# Nanobody Substitutions at the Interface with a Bacterial DUF433 Protein

The target is a DUF433 domain-containing protein from bacteria.

Target sequence: MSTASTTSTTYEHVQIDTQGTPIIAGTTMKIVELVMAQMAHGWSPEELHFQHPYLTLGQIHSALAYYWDHKEELDADIERRWQYAEETRRKAGASPLAAKLRSQGLLS

Starting nanobody, numbered sequentially rather than by an antibody scheme: EVQLVESGGGLVQPGRSLTLSCAASGFMFGGFTLGWYRQAPGKQRELVAAINSIFNRVADSVKGRFTISRDNAKNSIYLQMNSLRPEDTALYYCAAYDGEEFDQYWGQGTQVTVSS

Folding the sequences together gives this model.
């Protein structure tokens, strides 16, 4: 767990990691990862807790509150990160088969 | 393990419509960005459309004709292709990407052929 350079926020359970990403304090769980899962399934905080029993409800509610208070910034960052990853994949490989084989360890 | 199964491809006449489906399993659907890619013979694979809980995008080349959607209850995504043209002929792949990771998962593809 690499938290040596994390930055506190006003949310007890939310801190910013070394790459500028909001995470649940003391974990590697990104706020947006939890929120995207919640939105996709329409889960209540209690259902989200059932799916992530290693988190507390305090952590979950802090993450949700943080997301909604910073929604425009976080949504834009999600899309920018996806665009960067898509461009990198496009430049690095032309073949879906080659990418699949690498993920399975059949190519280096 | 993540598995993606495409269906709905076929031979269609220009100007007609076709709906592709991709059923996903082996992961929590909401944590991924899912998308459709296509590859025509002799061309690079290209992104057609992508969707997640936050955004969707459709490539400029098919904007206004193709629509991506998702059905969380069926763990599936769809590509509605209207006003099909011969240049849309390609092998269409469903793909899933894990957030910021470069890991990706692919289906086997479904062929779409637009011809008179």
């Amino acid at each position: 767990m690499s938290t040596a350079s994390t930055t506190s926020t006003t949310y007890e359970h939310v801190q910013i990691d070394t790459q500028g990403t909001p995470i649940i304090a003391g974990t590697t769980m990104k706020i947006v990862e939890l929120v995207m899962a919640q939105m996709a399934h329409g889960w209540s905080p209690e259902e989200l807790h059932f799916q992530h029993p290693y988190l507390t409800l305090g952590q979950i509610h802090s993450a949700l509150a943080y997301y909604w208070d910073h929604k425009e910034e976080l949504d834009a960052d999600i899309e920018r990160r996806w665009q960067y990853a898509e461009e990198t994949r496009r430049k690095a490989g032309a073949s879906p088969l080659a990418a699949k084989l690498r993920s399975q360890g059949l190519l280096s | 393990e993540v598995q993606l199964v495409e269906s709905g491809g076929g031979l269609v006449q220009p100007g007609r419509s076709l709906t592709l489906s991709c059923a996903a399993s082996g992961f929590m659907f909401g944590g991924f960005t899912l998308g459709w890619y296509r590859q025509a013979p002799g061309k690079q694979r290209e992104l057609v459309a992508a969707i997640n809980s936050i955004f969707n995008r459709v490539a400029d080349s098919v904007k206004g004709r193709f629509t991506i959607s998702r059905d969380n209850a069926k763990n599936s995504i769809y590509l509605q292709m209207n006003s099909l043209r011969p240049e849309d002929t390609a092998l269409y792949y469903c793909a899933a990407y894990d957030g910021e990771e470069f890991d990706q998962y692919w289906g086997q593809g479904t062929q779409v052929t637009v011809s008179s």

Every complex here is a computed model, and every binding outcome is a prediction rather than a measurement.

## CDR2 and the helix around target Trp82

The first design combines G30S, I54E, F55G and Y97W. In the starting binder, Gly30 of CDR1 grazes target Met36, Ala37, Ala40 and His41. In CDR2, Ile54 rests against target Met36, Met39, Asp75 and Ile78, and Phe55 against target Ile78, Glu79 and Trp82. Tyr97 of CDR3 lies on target Arg89.

For the binder carrying these substitutions, the predicted association is strongly disfavored relative to the start, which remains the working design. No reliable binding arrangement emerges. Placing a carboxylate near target Asp75 and deleting an aromatic ring are both plausible costs, but their effects cannot be separated here.

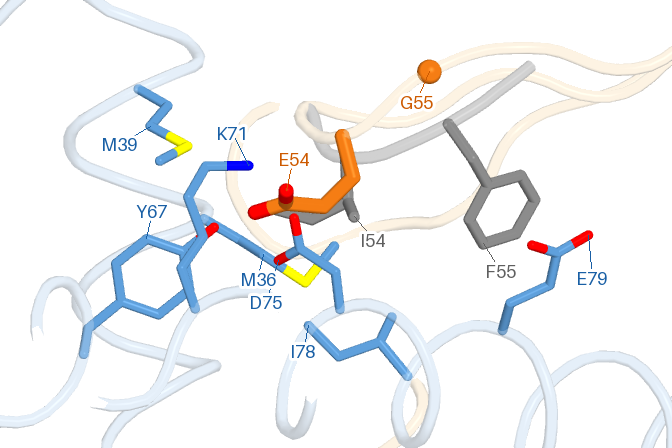
I54E and F55G laid onto the earlier pose near target Met36, Asp75 and Ile78, with old side chains gray, new ones orange and target residues blue. Only one of the repeated predictions is pictured each time, with dashes for its possible hydrogen bonds; a bond that most other predictions lack is treated as absent in the text.

The next design makes only F55Y, adding a hydroxyl to the ring that meets target Ile78, Glu79 and Trp82. The thing to know about F55Y is that it greatly weakens the predicted interaction, so it is dropped. The binder can no longer be placed with confidence. The site may lack room for the hydroxyl, or bury it without a hydrogen-bond partner.

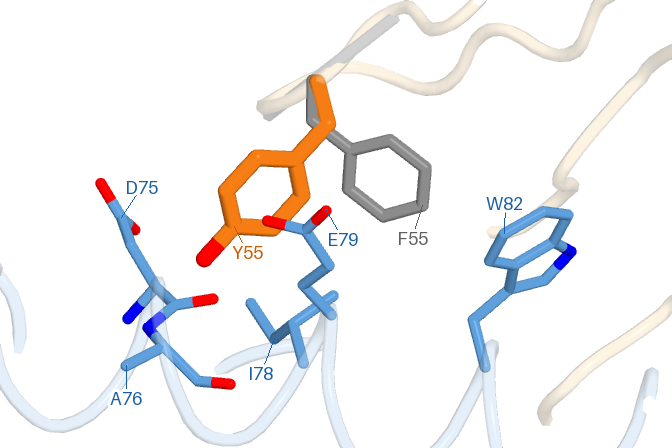
F55Y laid onto the earlier pose beside target Ile78, Glu79 and Trp82.

## CDR3 and target Lys30, Arg81 and Arg89

Y97H puts a smaller, more polar ring where binder Tyr97 leans on target Arg89. As far as predicted binding goes, Y97H is roughly neutral, and the working design keeps tyrosine. His97 lies against the same arginine, which suggests that either ring can supply this contact.

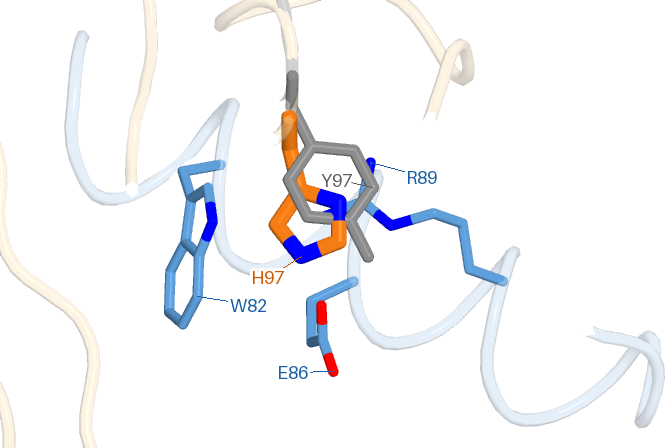
Y97H with target Trp82, Glu86 and Arg89.

E100K reverses the charge of binder Glu100, which touches target Lys30 and Arg81 and forms salt bridges with both. Looking at E100K, the computed verdict is favorable, and this becomes the working design.

Lys100 has no lasting target contact. Binder Tyr97, however, shifts from target Arg89 to Trp82 and Ala85, and binder Phe102 gains target Tyr84. Losing salt bridges would normally be a cost, so the benefit may come from this repacking of CDR3.

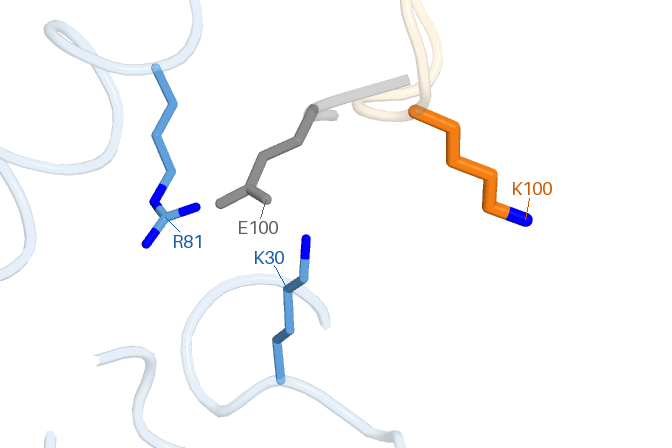
E100K with target Lys30 and Arg81.

G99F adds a large ring at binder Gly99, which only brushes target Lys30. For the binder carrying G99F, the modelled association is disfavored relative to the working design, and glycine stays. Phe99 reaches target Val32, Ile78 and Arg81, but binder Phe102 loses its contact with target Thr88 and its backbone hydrogen bond to target Arg89. The new packing seems to come at the expense of the rest of the loop.

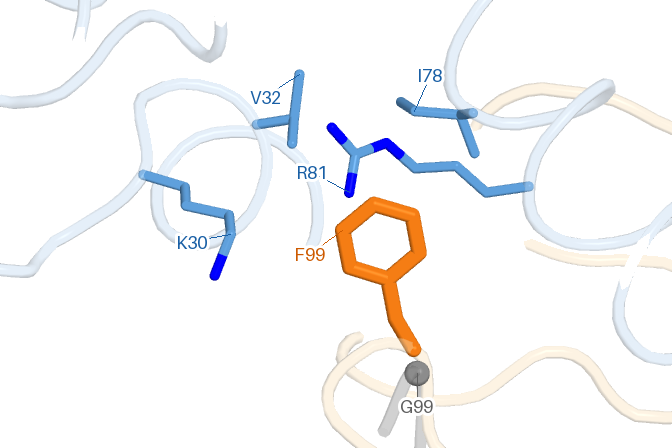
G99F with target Lys30, Val32, Ile78 and Arg81.

Farther along CDR3, Q104Y replaces a glutamine that lies against target Arg89. This substitution sharply weakens the predicted interaction and is set aside. Without a dependable pose there are no new contacts to read, though a rigid ring may fit poorly where a slender, flexible side chain sat.

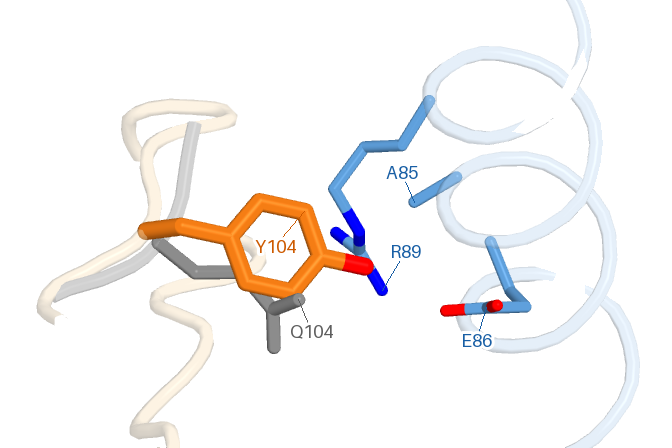
Q104Y laid onto the earlier pose near target Ala85, Glu86 and Arg89.

D98Y changes binder Asp98, which makes no consistent contact with the target. As far as computed binding goes, D98Y is highly detrimental, and the working design is unchanged. Tyr98 finds no partner either. Binder Tyr97 moves from target Ala85 back to Arg89, while binder Phe55 and Arg57 lose their packing on target Ile78 and Glu79, respectively. The harm appears indirect, extending from CDR3 into CDR2.

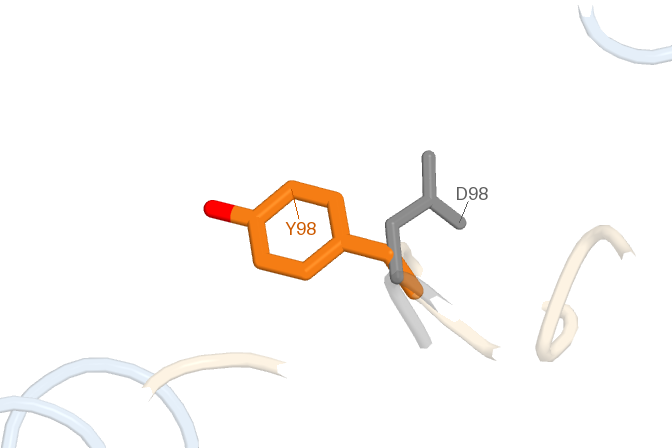
D98Y, with no target residue close enough to be drawn.

## The surface around target Ile78 and Trp82

F55G, now made alone, removes the binder ring that covers target Ile78, Glu79 and Trp82. Looking at F55G, the predicted verdict is strongly unfavorable, so Phe55 stays. The nanobody adopts a different pose, with Gly55 just grazing target Phe50. This suggests that the ring helps hold the whole binder at its site.

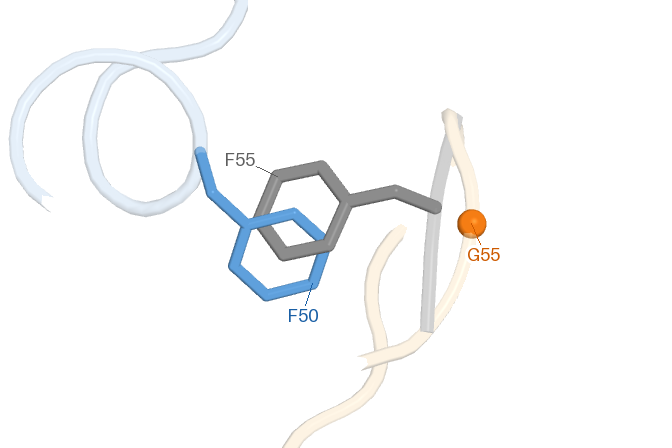
F55G near target Phe50, with the old binder laid onto the new pose.

Another design combines G31A, A50S, F55T and Y97W. Binder Gly31, in CDR1, lightly touches target Met36. Binder Ala50, Phe55 and Tyr97 all meet target Trp82, with Phe55 also on target Ile78 and Glu79, and Tyr97 on target Ala85.

For the binder carrying this set, the predicted association is heavily disfavored, and none of it is kept. The model settles on no trustworthy pose. Losing Phe55 is a reasonable suspect given the single substitutions there, but the other changes may contribute.

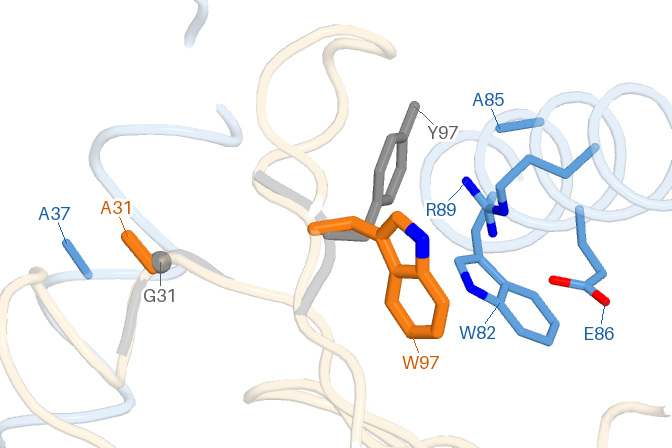
Y97W and G31A laid onto the earlier pose near target Ala37, Trp82, Ala85 and Arg89.

## CDR2 and CDR3 between the target helices

The next design makes S53G, D98Y, G99F and K100E together. Binder Ser53, in CDR2, rests on target Met36 and hydrogen-bonds to its backbone. In CDR3, Asp98 and Lys100 have no stable contacts, and Gly99 skims target Lys30. The thing to know about this combination is that it strengthens the predicted interaction, and all four substitutions enter the working design.

Tyr98 now lies against target Glu33 and hydrogen-bonds to it. Phe99 nestles among target Lys30, Val32, Glu33, Met36 and Ile78, and Glu100 restores the salt bridges to target Lys30 and Arg81. Gly53 makes only glancing contact with target Met36, Met39 and Ala40.

D98Y and G99F each hurt when made alone, so context matters. Perhaps the salt bridges orient CDR3 while glycine lets the binder settle differently, allowing both rings to fit. This comparison cannot credit any one substitution.

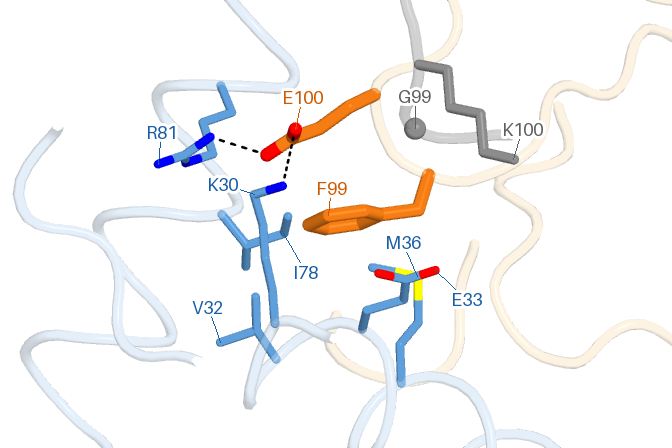
G99F and K100E with target Lys30, Val32, Glu33, Met36, Ile78 and Arg81.

F55V puts a short, branched hydrophobic side chain in place of the binder ring on target Ile78, Glu79 and Trp82. For modelled binding, F55V is very detrimental, and it is not kept. Val55 still meets target Glu79 and Trp82 but misses Ile78, as does binder Phe99. Binder Ile54 also loses target Met36. Hydrophobicity alone seems insufficient without phenylalanine's reach and shape.

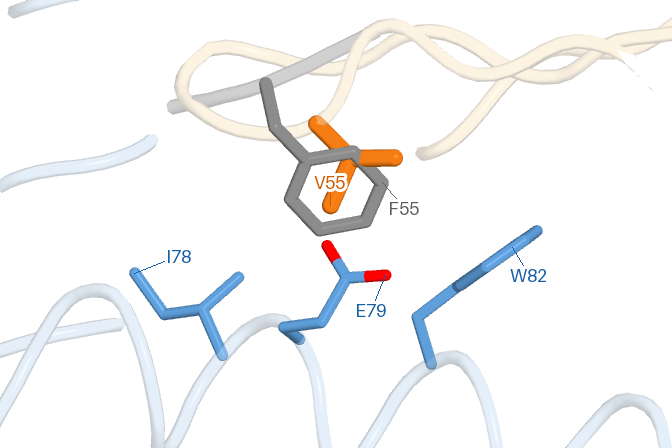
F55V with target Ile78, Glu79 and Trp82.

## CDR1 and the polar contacts

G30H, R57M, Y97F and Y98F come as one design. The backbone of binder Gly30 hydrogen-bonds to target His41, and Arg57 of CDR2 pairs with target Glu79 while resting on Trp82. Binder Tyr97 touches target Arg89, and binder Tyr98 hydrogen-bonds to target Glu33. Looking at this group, the computed verdict is strongly unfavorable, and the working design stands.

His30 keeps the backbone bond, and Phe97 and Met57 keep their packing. However, Met57 cannot form the salt bridge, Phe98 leaves target Glu33, and binder Met28 loses target His41 and Trp43. The missing polar interactions are likely contributors, though neither is tested alone.

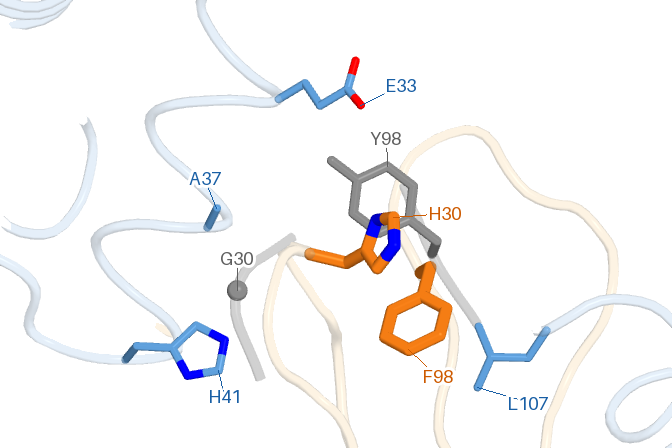
G30H and Y98F with target Glu33, Ala37, His41 and Leu107.

M28L alters the CDR1 methionine that sits against target His41 and Trp43. For the binder carrying M28L, the predicted association is about on par with the working design, which retains Met28. Leucine meets the same residues, so this patch appears to accept either medium-sized hydrophobic side chain.

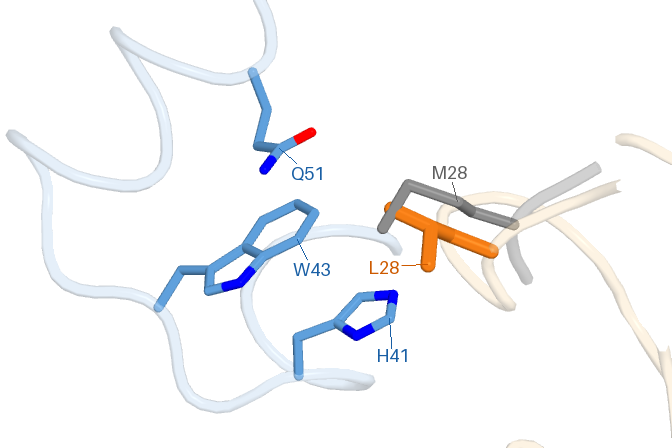
M28L with target His41, Trp43 and Gln51.

## Around target Arg89 and Ala40

Y97H is now made beside binder Tyr98 and Phe99, with Tyr97 again resting on target Arg89. The thing to know about Y97H here is that it strengthens the predicted interaction, and it joins the working design.

His97 only brushes target Trp82, Glu86 and Arg89, while binder Glu100 trades its packing on target Lys30 for Ile78. These contacts do not clearly explain the gain. Since the same substitution is neutral in the starting binder, the smaller ring may help specifically by giving the bulkier loop room to settle.

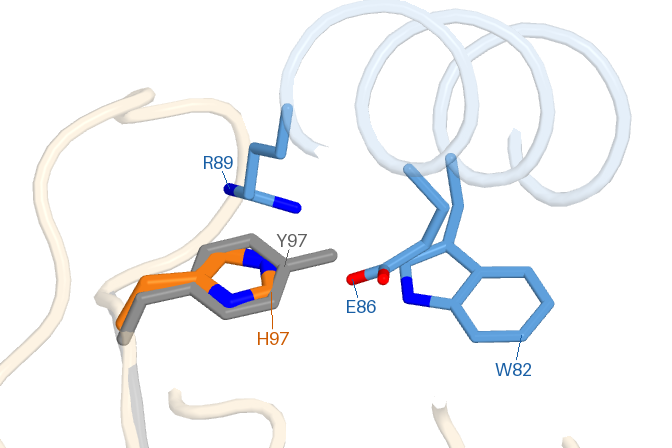
Y97H with target Trp82, Glu86 and Arg89.

G53S returns serine to binder position 53, where glycine lightly touches target Met36, Met39 and Ala40. As far as predicted binding goes, G53S is detrimental, so glycine stays. Ser53 regains its packing on target Met36 and its hydrogen bond to that backbone. Meanwhile, binder framework residue Arg70 loses its packing and hydrogen bond at target Ala40, and binder Glu100 leaves target Ile78. Even a small side chain here may prevent a closer fit elsewhere.

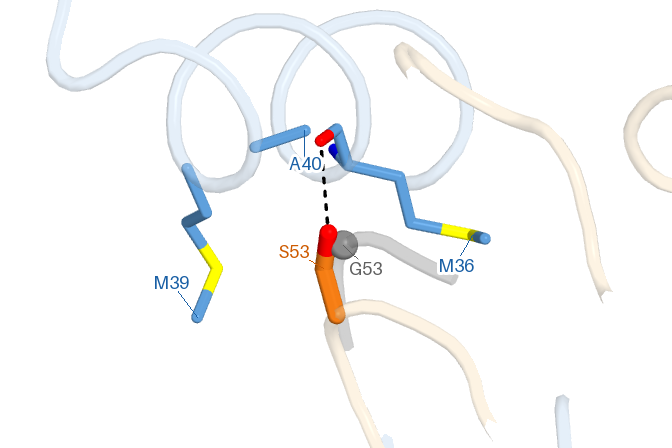
G53S with target Met36, Met39 and Ala40.

Q104P introduces proline where binder Gln104 lies along target Arg89. Looking at Q104P, the modelled verdict is strongly unfavorable, and glutamine is retained. Pro104 makes no sustained contact. Although binder His97 gains a hydrogen bond to target Arg89, binder Met28 and Gly30 lose their hold on the patch around target His41. Proline's constrained backbone may reshape CDR3 enough to tilt the nanobody.

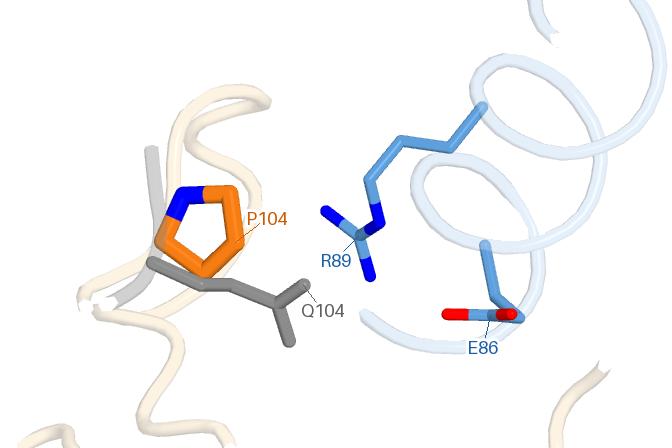
Q104P with target Glu86 and Arg89.

## What this target wants from a binder

The best design overall carries S53G, Y97H, D98Y and G99F relative to the start. It is predicted to bind far better, with a confidently modelled interface.

Final sequence: EVQLVESGGGLVQPGRSLTLSCAASGFMFGGFTLGWYRQAPGKQRELVAAINGIFNRVADSVKGRFTISRDNAKNSIYLQMNSLRPEDTALYYCAAHYFEEFDQYWGQGTQVTVSS

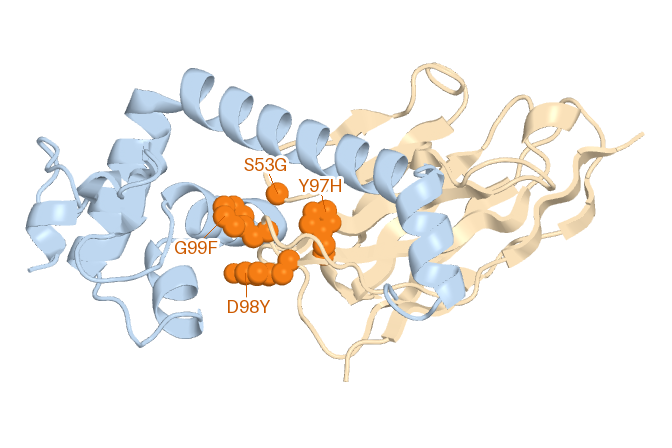
The whole final complex, with the target pale blue, the binder pale orange and side chains that differ from the start as orange spheres.

The predictions favor a hydrophobic center in CDR2, with Ile54 against target Met36, Asp75 and Ile78, and Phe55 against target Glu79 and Trp82. Binder Leu47, Ala50 and Arg57 also surround that tryptophan, and Arg57 adds a salt bridge to target Glu79. In this setting, glycine is preferred to serine at binder position 53.

In CDR3, they favor residues that work as a group: Tyr98 hydrogen-bonding to target Glu33, Phe99 among target Val32, Met36 and Ile78, and Glu100 paired with target Arg81. Beside these, histidine suits position 97 better than tyrosine. Binder Phe102 and Gln104 cover target Arg89, while methionine or leucine at binder position 28 covers target His41 and Trp43.

The predictions argue against tyrosine, valine or glycine at binder position 55, and against tyrosine or proline at 104. They also disfavor adding a lone ring at 98 or 99 when the binder carries Ser53 and Lys100. A new contact on this target is best judged together with whatever it displaces elsewhere in the interface.